Nanobody design against a Bacteroidota Hpt domain-containing protein

The target was an Hpt domain-containing protein from Bacteroidota, possibly a single domain of it. Its site was a largely helical surface where hydrophobic side chains lay among acidic and basic ones. All structures and binding effects described here were predicted by computer, not measured.

Target sequence: MEINYKLYRIREMAEGDEDFVKELVSAFLQEIPEDMFHLKEAVLEFNNTQIKYYAHKMKPTIDLFETGLLEDIIELEKMGNSTGNNSEIQTIFLKVITQLELVIAEMKLDFNIA

Starting nanobody (124 residues): QVQLVESGGGLVQAGGSLRLSCAASRRLSLLGAMAWFRQAPGKEREFVAKINSPDGETTYGDSVKGRFTISRDNAEYLVYLQMDSLKPEDTAVYYCAASLLDYDPTKPSSLNYWGQGTQVTVSS

This is the structural model for those sequences.
């Protein structure tokens, strides 16, 4: 269905290697939930260094799968570099997490993964 | 699956140089990053260097900055580690590794694929 994410760029890169596309999706489903957990911990603890680290780490994947969150993750990374408004950080964080949960659920359905 | 094969290890005198190579079974542009790690006997694997795929950005471990250079040759599916000014403490098995999605993989847990390693021995 590819509503909350897109595979167009990934398929172009893979030049028709659908097994490699599946490897990338599997890596997303293994790695992004752990990153989301650590980002949540960092936000709850007001740990700007860790907010920056996990936002930076997730950014290329968020862009590659065209999740629509690139500007949000960039803004979250920027807030980790400076003293930011905690309410604004939490608002952006909730948007990122909510959308990523939709992406994960759709990927599992699209690739028949439990 | 991505297979990684290291070569170029050996015995060298302190102050000397070696160049390690890593051949990947897929184009480097399909991977998030390539990295070198090393492991001395009885120690944990230590981050040495990484190069990410999109822009070729490099990062080095503190103990090797200024002496080691990571580079790549996409046309031959190769990543290199140029090691200059070698010291006895650089003696280790050197591993090539790759991540699929992590562009800055400085911990072993961030790497999806590993080579079998090549021995580098630096004598006094």
């Amino acid at each position: 269905m590819e509503i909350n994410y897109k595979l167009y760029r990934i398929r172009e890169m893979a030049e028709g290697d659908e097994d490699f596309v599946k490897e990338l999706v599997s890596a997303f489903l293994q790695e992004i939930p752990e990153d989301m957990f650590h980002l949540k911990e960092a936000v709850l603890e007001f740990n700007n260094t860790q907010i920056k680290y996990y936002a930076h780490k997730m950014k290329p994947t968020i862009d590659l799968f065209e999740t629509g969150l690139l500007e949000d993750i960039i803004e979250l990374e920027k807030m980790g570099n400076s003293t930011g408004n905690n309410s604004e950080i939490q608002t952006i964080f909730l948007k990122v997490i909510t959308q990523l949960e939709l992406v994960i659920a759709e990927m599992k359905l699209d690739f028949n993964i439990a | 699956q991505v297979q990684l094969v290291e070569s170029g290890g050996g015995l060298v005198q302190a102050g000397g140089s070696l160049r390690l190579s890593c051949a990947a079974s897929r184009r480097l542009s399909l991977l998030g990053a390539m990295a070198w790690f090393r492991q001395a006997p009885g120690k944990e694997r230590e981050f040495v260097a990484k190069i990410n795929s999109p822009d070729g950005e490099t990062t080095y471990g503190d103990s090797v900055k200024g002496r080691f250079t990571i580079s790549r040759d996409n046309a031959e599916y190769l990543v290199y580690l140029q090691m200059d000014s070698l010291k006895p403490e650089d003696t280790a098995v050197y591993y090539c590794a790759a991540s699929l999605l992590d562009y800055d993989p400085t911990k072993p847990s961030s790497l999806n694929y590993w080579g079998q390693g090549t021995q580098v021995t630096v004598s006094s």

Residues are numbered sequentially along each chain, not by an antibody scheme. At the start, the nanobody's CDR1 lay against target M13, D17 and F20, while CDR3 reached across target F20, L24, A27, F28, K57 and P60. Each mutant was built on the reference, the best design up to that point, and compared with it. All changes were in the binder.

The predicted effect of D102G, in CDR3, on binding was unfavorable. The aspartate had formed a salt bridge with target K57, whereas glycine offered only a backbone hydrogen bond to target E31. Binder D104 gained a hold on target Y53, and binder Y103 moved from target P60 to K57. These gains apparently did not make up for losing the side chain.

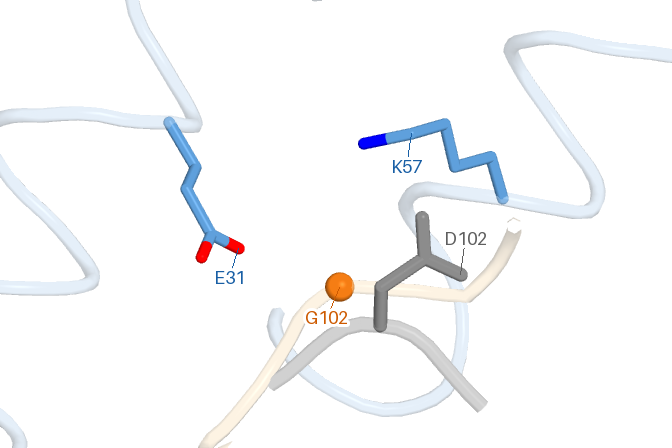
D102G near target E31 and K57, with the old side chain in gray, the new residue in orange and target residues in blue. Each close-up shows one of several predicted models, with close polar atoms joined by dashes; the text counts only contacts that most of the models share.

In the R26L variant, modelled recognition of the target was far poorer than in the reference. This CDR1 arginine had paired with target D17 and rested against target F20. Leucine made no lasting contact, and the pose shifted, bringing CDR2 onto the target while binder Q1 and Y103 lost their contacts. Arginine's long chain and charged tip probably served as an anchor.

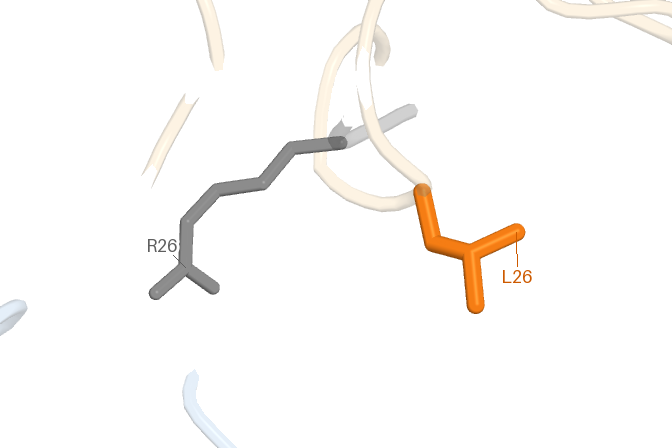
R26L, with the old binder laid onto the new pose and no target residue close enough to draw.

For binding the target, D102N was expected to make the binder superior to the reference. The salt bridge to target K57 gave way to a hydrogen bond and close packing with target E31. Binder L101 also reached target F65, and binder D104 hydrogen-bonded to and lay against target Y53. A neutral amide can donate a hydrogen bond to glutamate, which aspartate would repel, so it probably suited this spot better. D102N was carried forward.

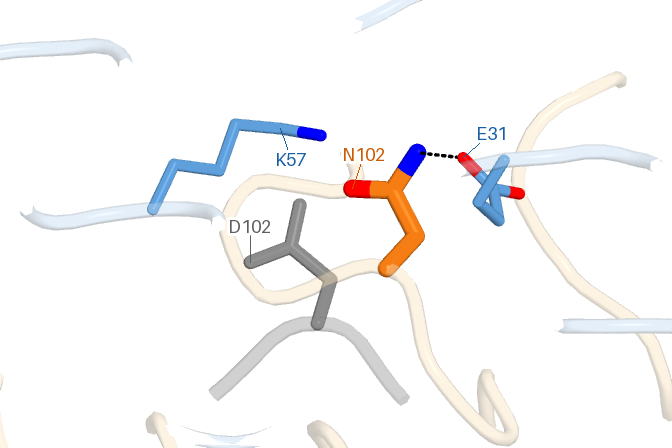
D102N beside target E31 and K57.

Together, N102T and Y103R had a strongly unfavorable predicted effect on binding. Threonine only grazed target E31 and K57, arginine found nothing to replace the tyrosine's contact with target P60, and binder D104 left target Y53. Either change could have unsettled this stretch of CDR3.

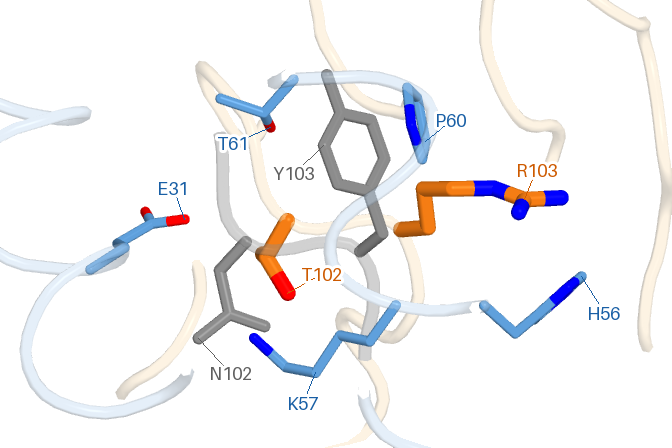
N102T and Y103R with target E31, H56, K57, P60 and T61.

With P54G in CDR2 and L100A in CDR3, computed recognition was far poorer than in the reference, and the binder could not be placed reliably. In the reference, the proline lay against target P60 and the leucine covered target F20, E23, L24 and A27. Both changes removed nonpolar bulk, and glycine may have loosened CDR2, but their effects could not be separated.

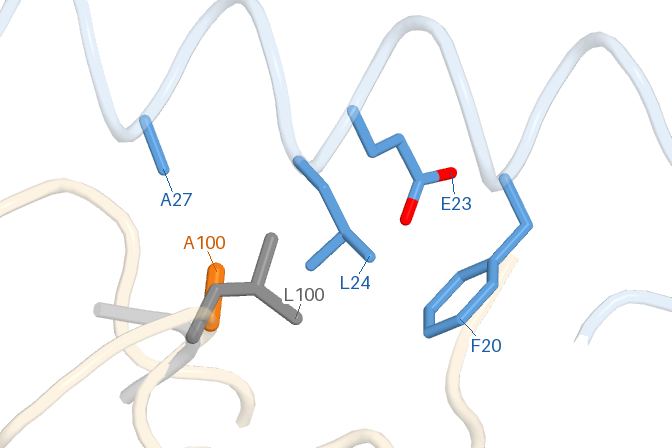
L100A with target F20, E23, L24 and A27.

The CDR3 pair P105A and L111I left the binder inferior to the reference in predicted binding. Neither position touched the target consistently before or after, and binder R27 even gained a salt bridge to target E15. The contacts did not explain the decline.

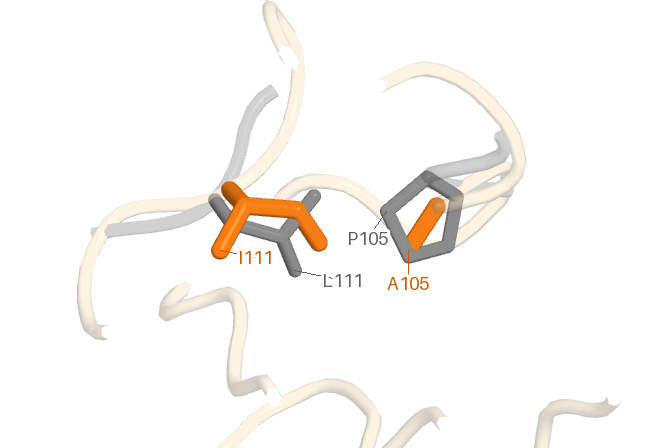
P105A and L111I, with no target residue close enough to draw.

The computed effect of N102H on binding was strongly unfavorable. Histidine lost the asparagine's hydrogen bond and merely brushed target E31 and K57. Despite new contacts elsewhere, binder Y103 left target P60 and binder D104 left target Y53. The bulkier ring probably fitted poorly and displaced its neighbors.

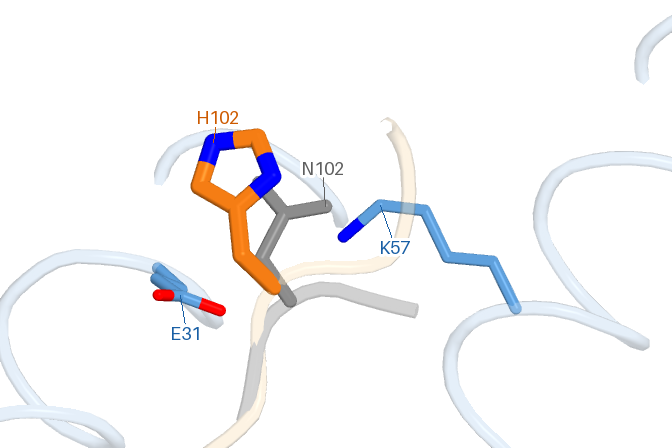
N102H near target E31 and K57.

In the variant with L100M and N112H, both in CDR3, predicted recognition fell far below that of the reference. Methionine covered the same target residues as leucine, and histidine hydrogen-bonded to target Q30, which asparagine had hardly reached. However, binder N102 lost its hydrogen bond to target E31. That loss may have outweighed the new bond, though it could not be traced to either change.

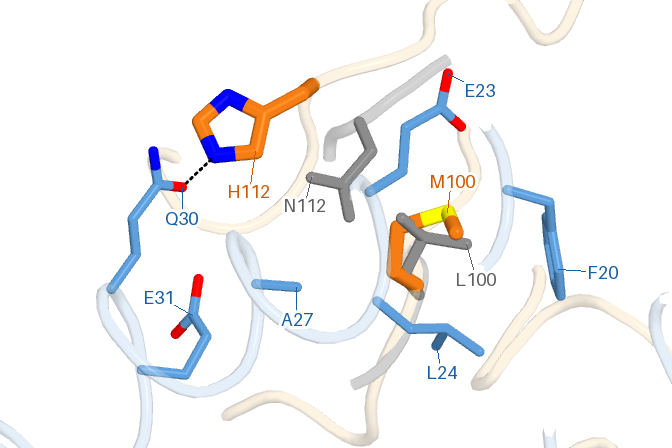
L100M and N112H with target F20, E23, L24, A27, Q30 and E31.

Combining N102T with Y103K was expected to make the binder far inferior to the reference. Threonine hydrogen-bonded to target E31 and K57, and lysine lay against E31 instead of target P60. Meanwhile binder L101 lost target F65 and binder D104 lost target Y53. The added polar bonds seemed a poor trade for that packing.

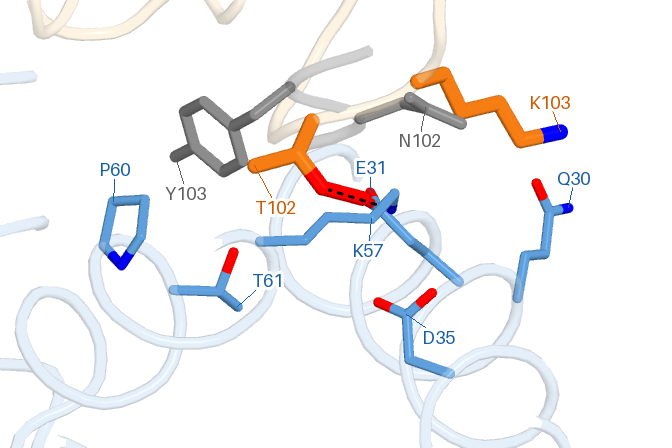
N102T and Y103K with target Q30, E31, D35, K57, P60 and T61.

The joint effect of P54A and L111I on binding was predicted to be favorable. Alanine kept the proline's contact with target P60, position 111 stayed clear of the target, and binder D55 gained a hydrogen bond to target H56. Removing the proline ring may have let CDR2 settle into that bond, but neither change was tested alone. Both joined D102N in the reference.

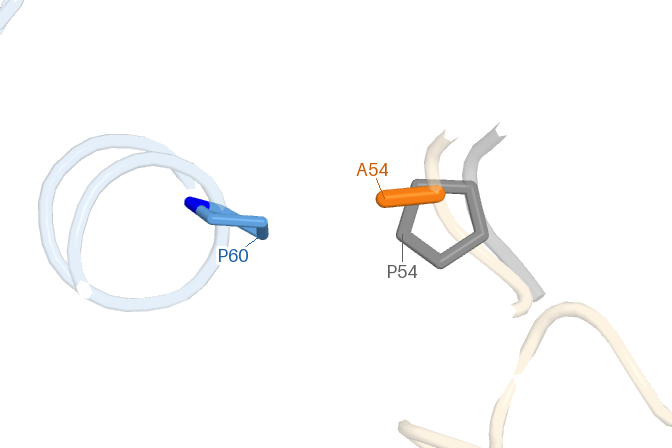
P54A against target P60.

With N102T alone, modelled recognition was far poorer than in the reference. Threonine still hydrogen-bonded to target E31 but no longer packed against it. Binder L101 exchanged target L24 for T61, and binder D104 lost its packing on target Y53. A bond to E31 was thus not enough, and asparagine's shape probably helped position the loop.

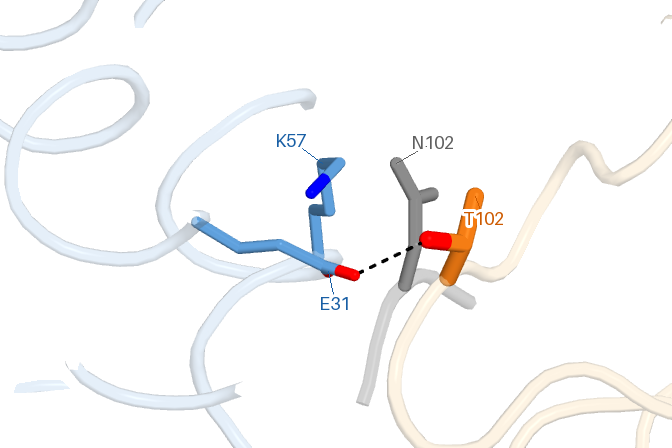
N102T near target E31 and K57.

In predicted binding, D55S made the binder inferior to the reference. The CDR2 aspartate had hydrogen-bonded to target H56, while serine made no stable contact. With the other contacts intact, the likely cause was that the shorter, uncharged side chain could not hold the histidine.

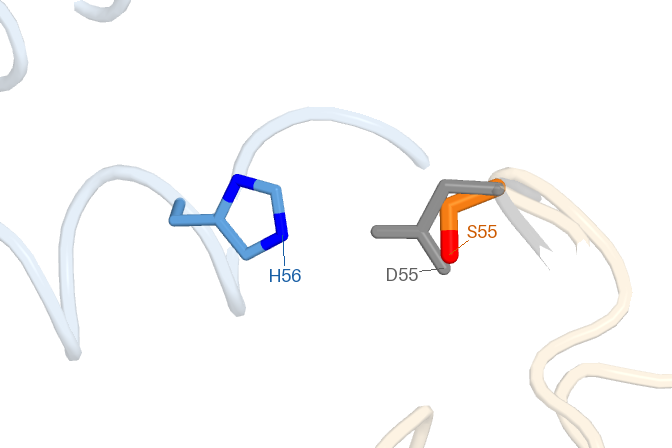
D55S near target H56.

The modelled effect of S109R on binding was unfavorable. This CDR3 serine had only skimmed target Q30, and arginine formed no lasting contact, even with acidic target E34 nearby. The contacts gave no clear reason for the drop.

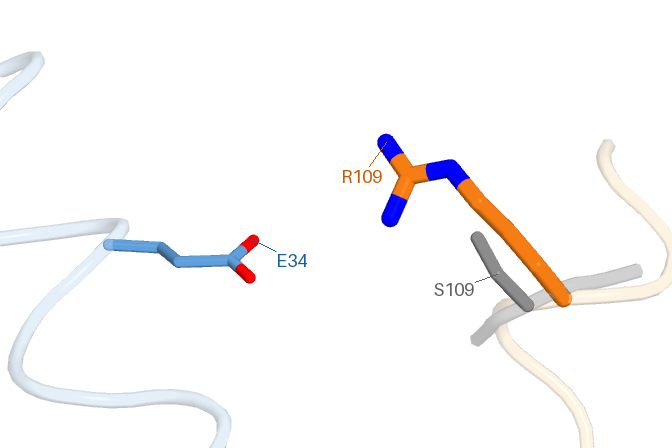
S109R near target E34.

In the variant carrying N102D and Y103K, computed recognition was far poorer than in the reference. Aspartate restored the salt bridge to target K57 but sat close to the like charges of target E31 and D35. Lysine lay against E31 instead of target P60, and binder D104 lost target Y53. Repulsion and lost aromatic packing may both have contributed.

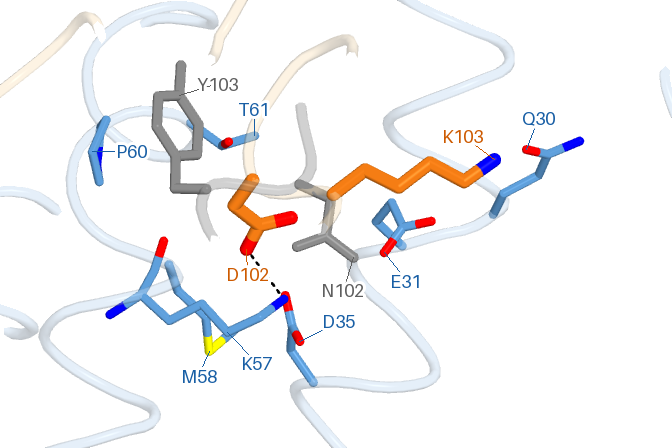
N102D and Y103K with target Q30, E31, D35, K57, M58, P60 and T61.

For binding the target, L100W with D104Y was predicted to leave the binder far inferior to the reference. No reliable pose emerged. Tryptophan may have been too large for the leucine's place among target F20, E23, L24 and A27, while tyrosine removed the carboxylate-bearing residue that had bonded to target Y53. Either could have been responsible.

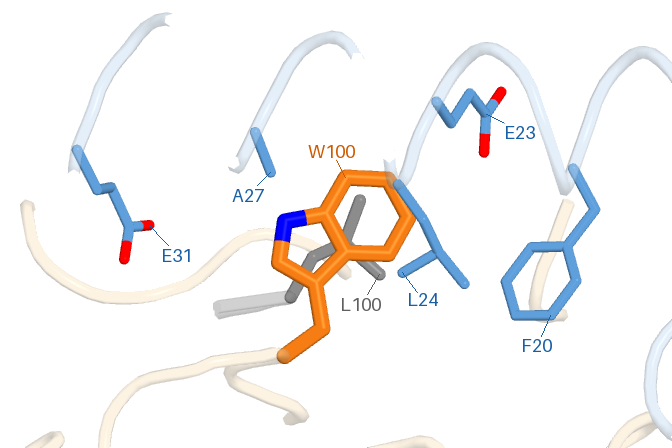
L100W with target F20, E23, L24, A27 and E31.

The predicted effect of Y103F on binding was strongly unfavorable. Phenylalanine left target P60 and only grazed target K57. Binder L101 moved from target L24 and F28 to E31 and T61, and binder D55 lost target H56. The missing hydroxyl had made no evident bond to the target, so it may instead have helped orient the ring or the loop.

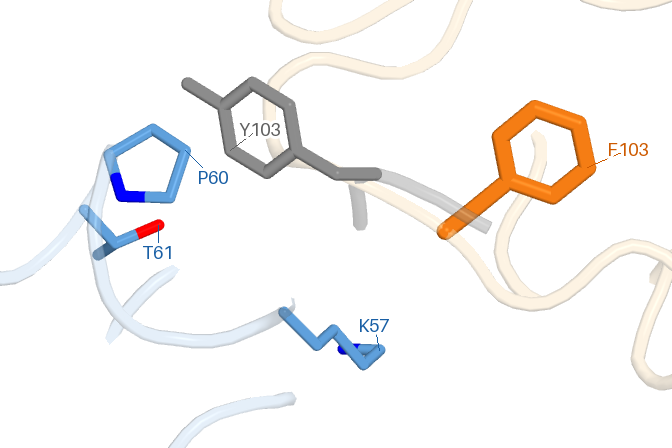
Y103F with target K57, P60 and T61.

The best design carried P54A, D102N and L111I. It was predicted to bind far better than the starting nanobody, with a confidently modelled interface.

Final sequence: QVQLVESGGGLVQAGGSLRLSCAASRRLSLLGAMAWFRQAPGKEREFVAKINSADGETTYGDSVKGRFTISRDNAEYLVYLQMDSLKPEDTAVYYCAASLLNYDPTKPSSINYWGQGTQVTVSS

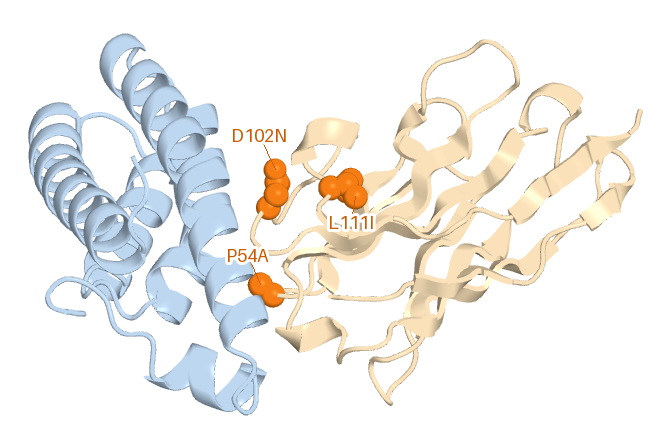
The final complex, with the target in pale blue, the binder in pale orange and side chains that differ from the start as orange spheres.

Overall, the predictions favored a hydrophobic center, with binder L100 and L101 covering target F20, L24, A27, F28 and F65. Beside it they favored the neutral amide of N102 against target E31, tyrosine at 103 on target P60, and D104 bonded to target Y53. At the edges, they favored R26 spanning target D17 and F20, a small nonpolar residue at 54 against P60, and D55 paired with target H56. Binder L30 on target M13 and Y113 on target E23 completed the interface but were never varied.

The predictions argued against glycine, aspartate, threonine or histidine at 102, phenylalanine at 103, leucine at 26, serine at 55 and arginine at 109. Basic residues at 103 and replacements for L100 also fared badly, although these were only tried alongside other changes. New polar bonds did not appear to pay when they came at the cost of CDR3's existing fit.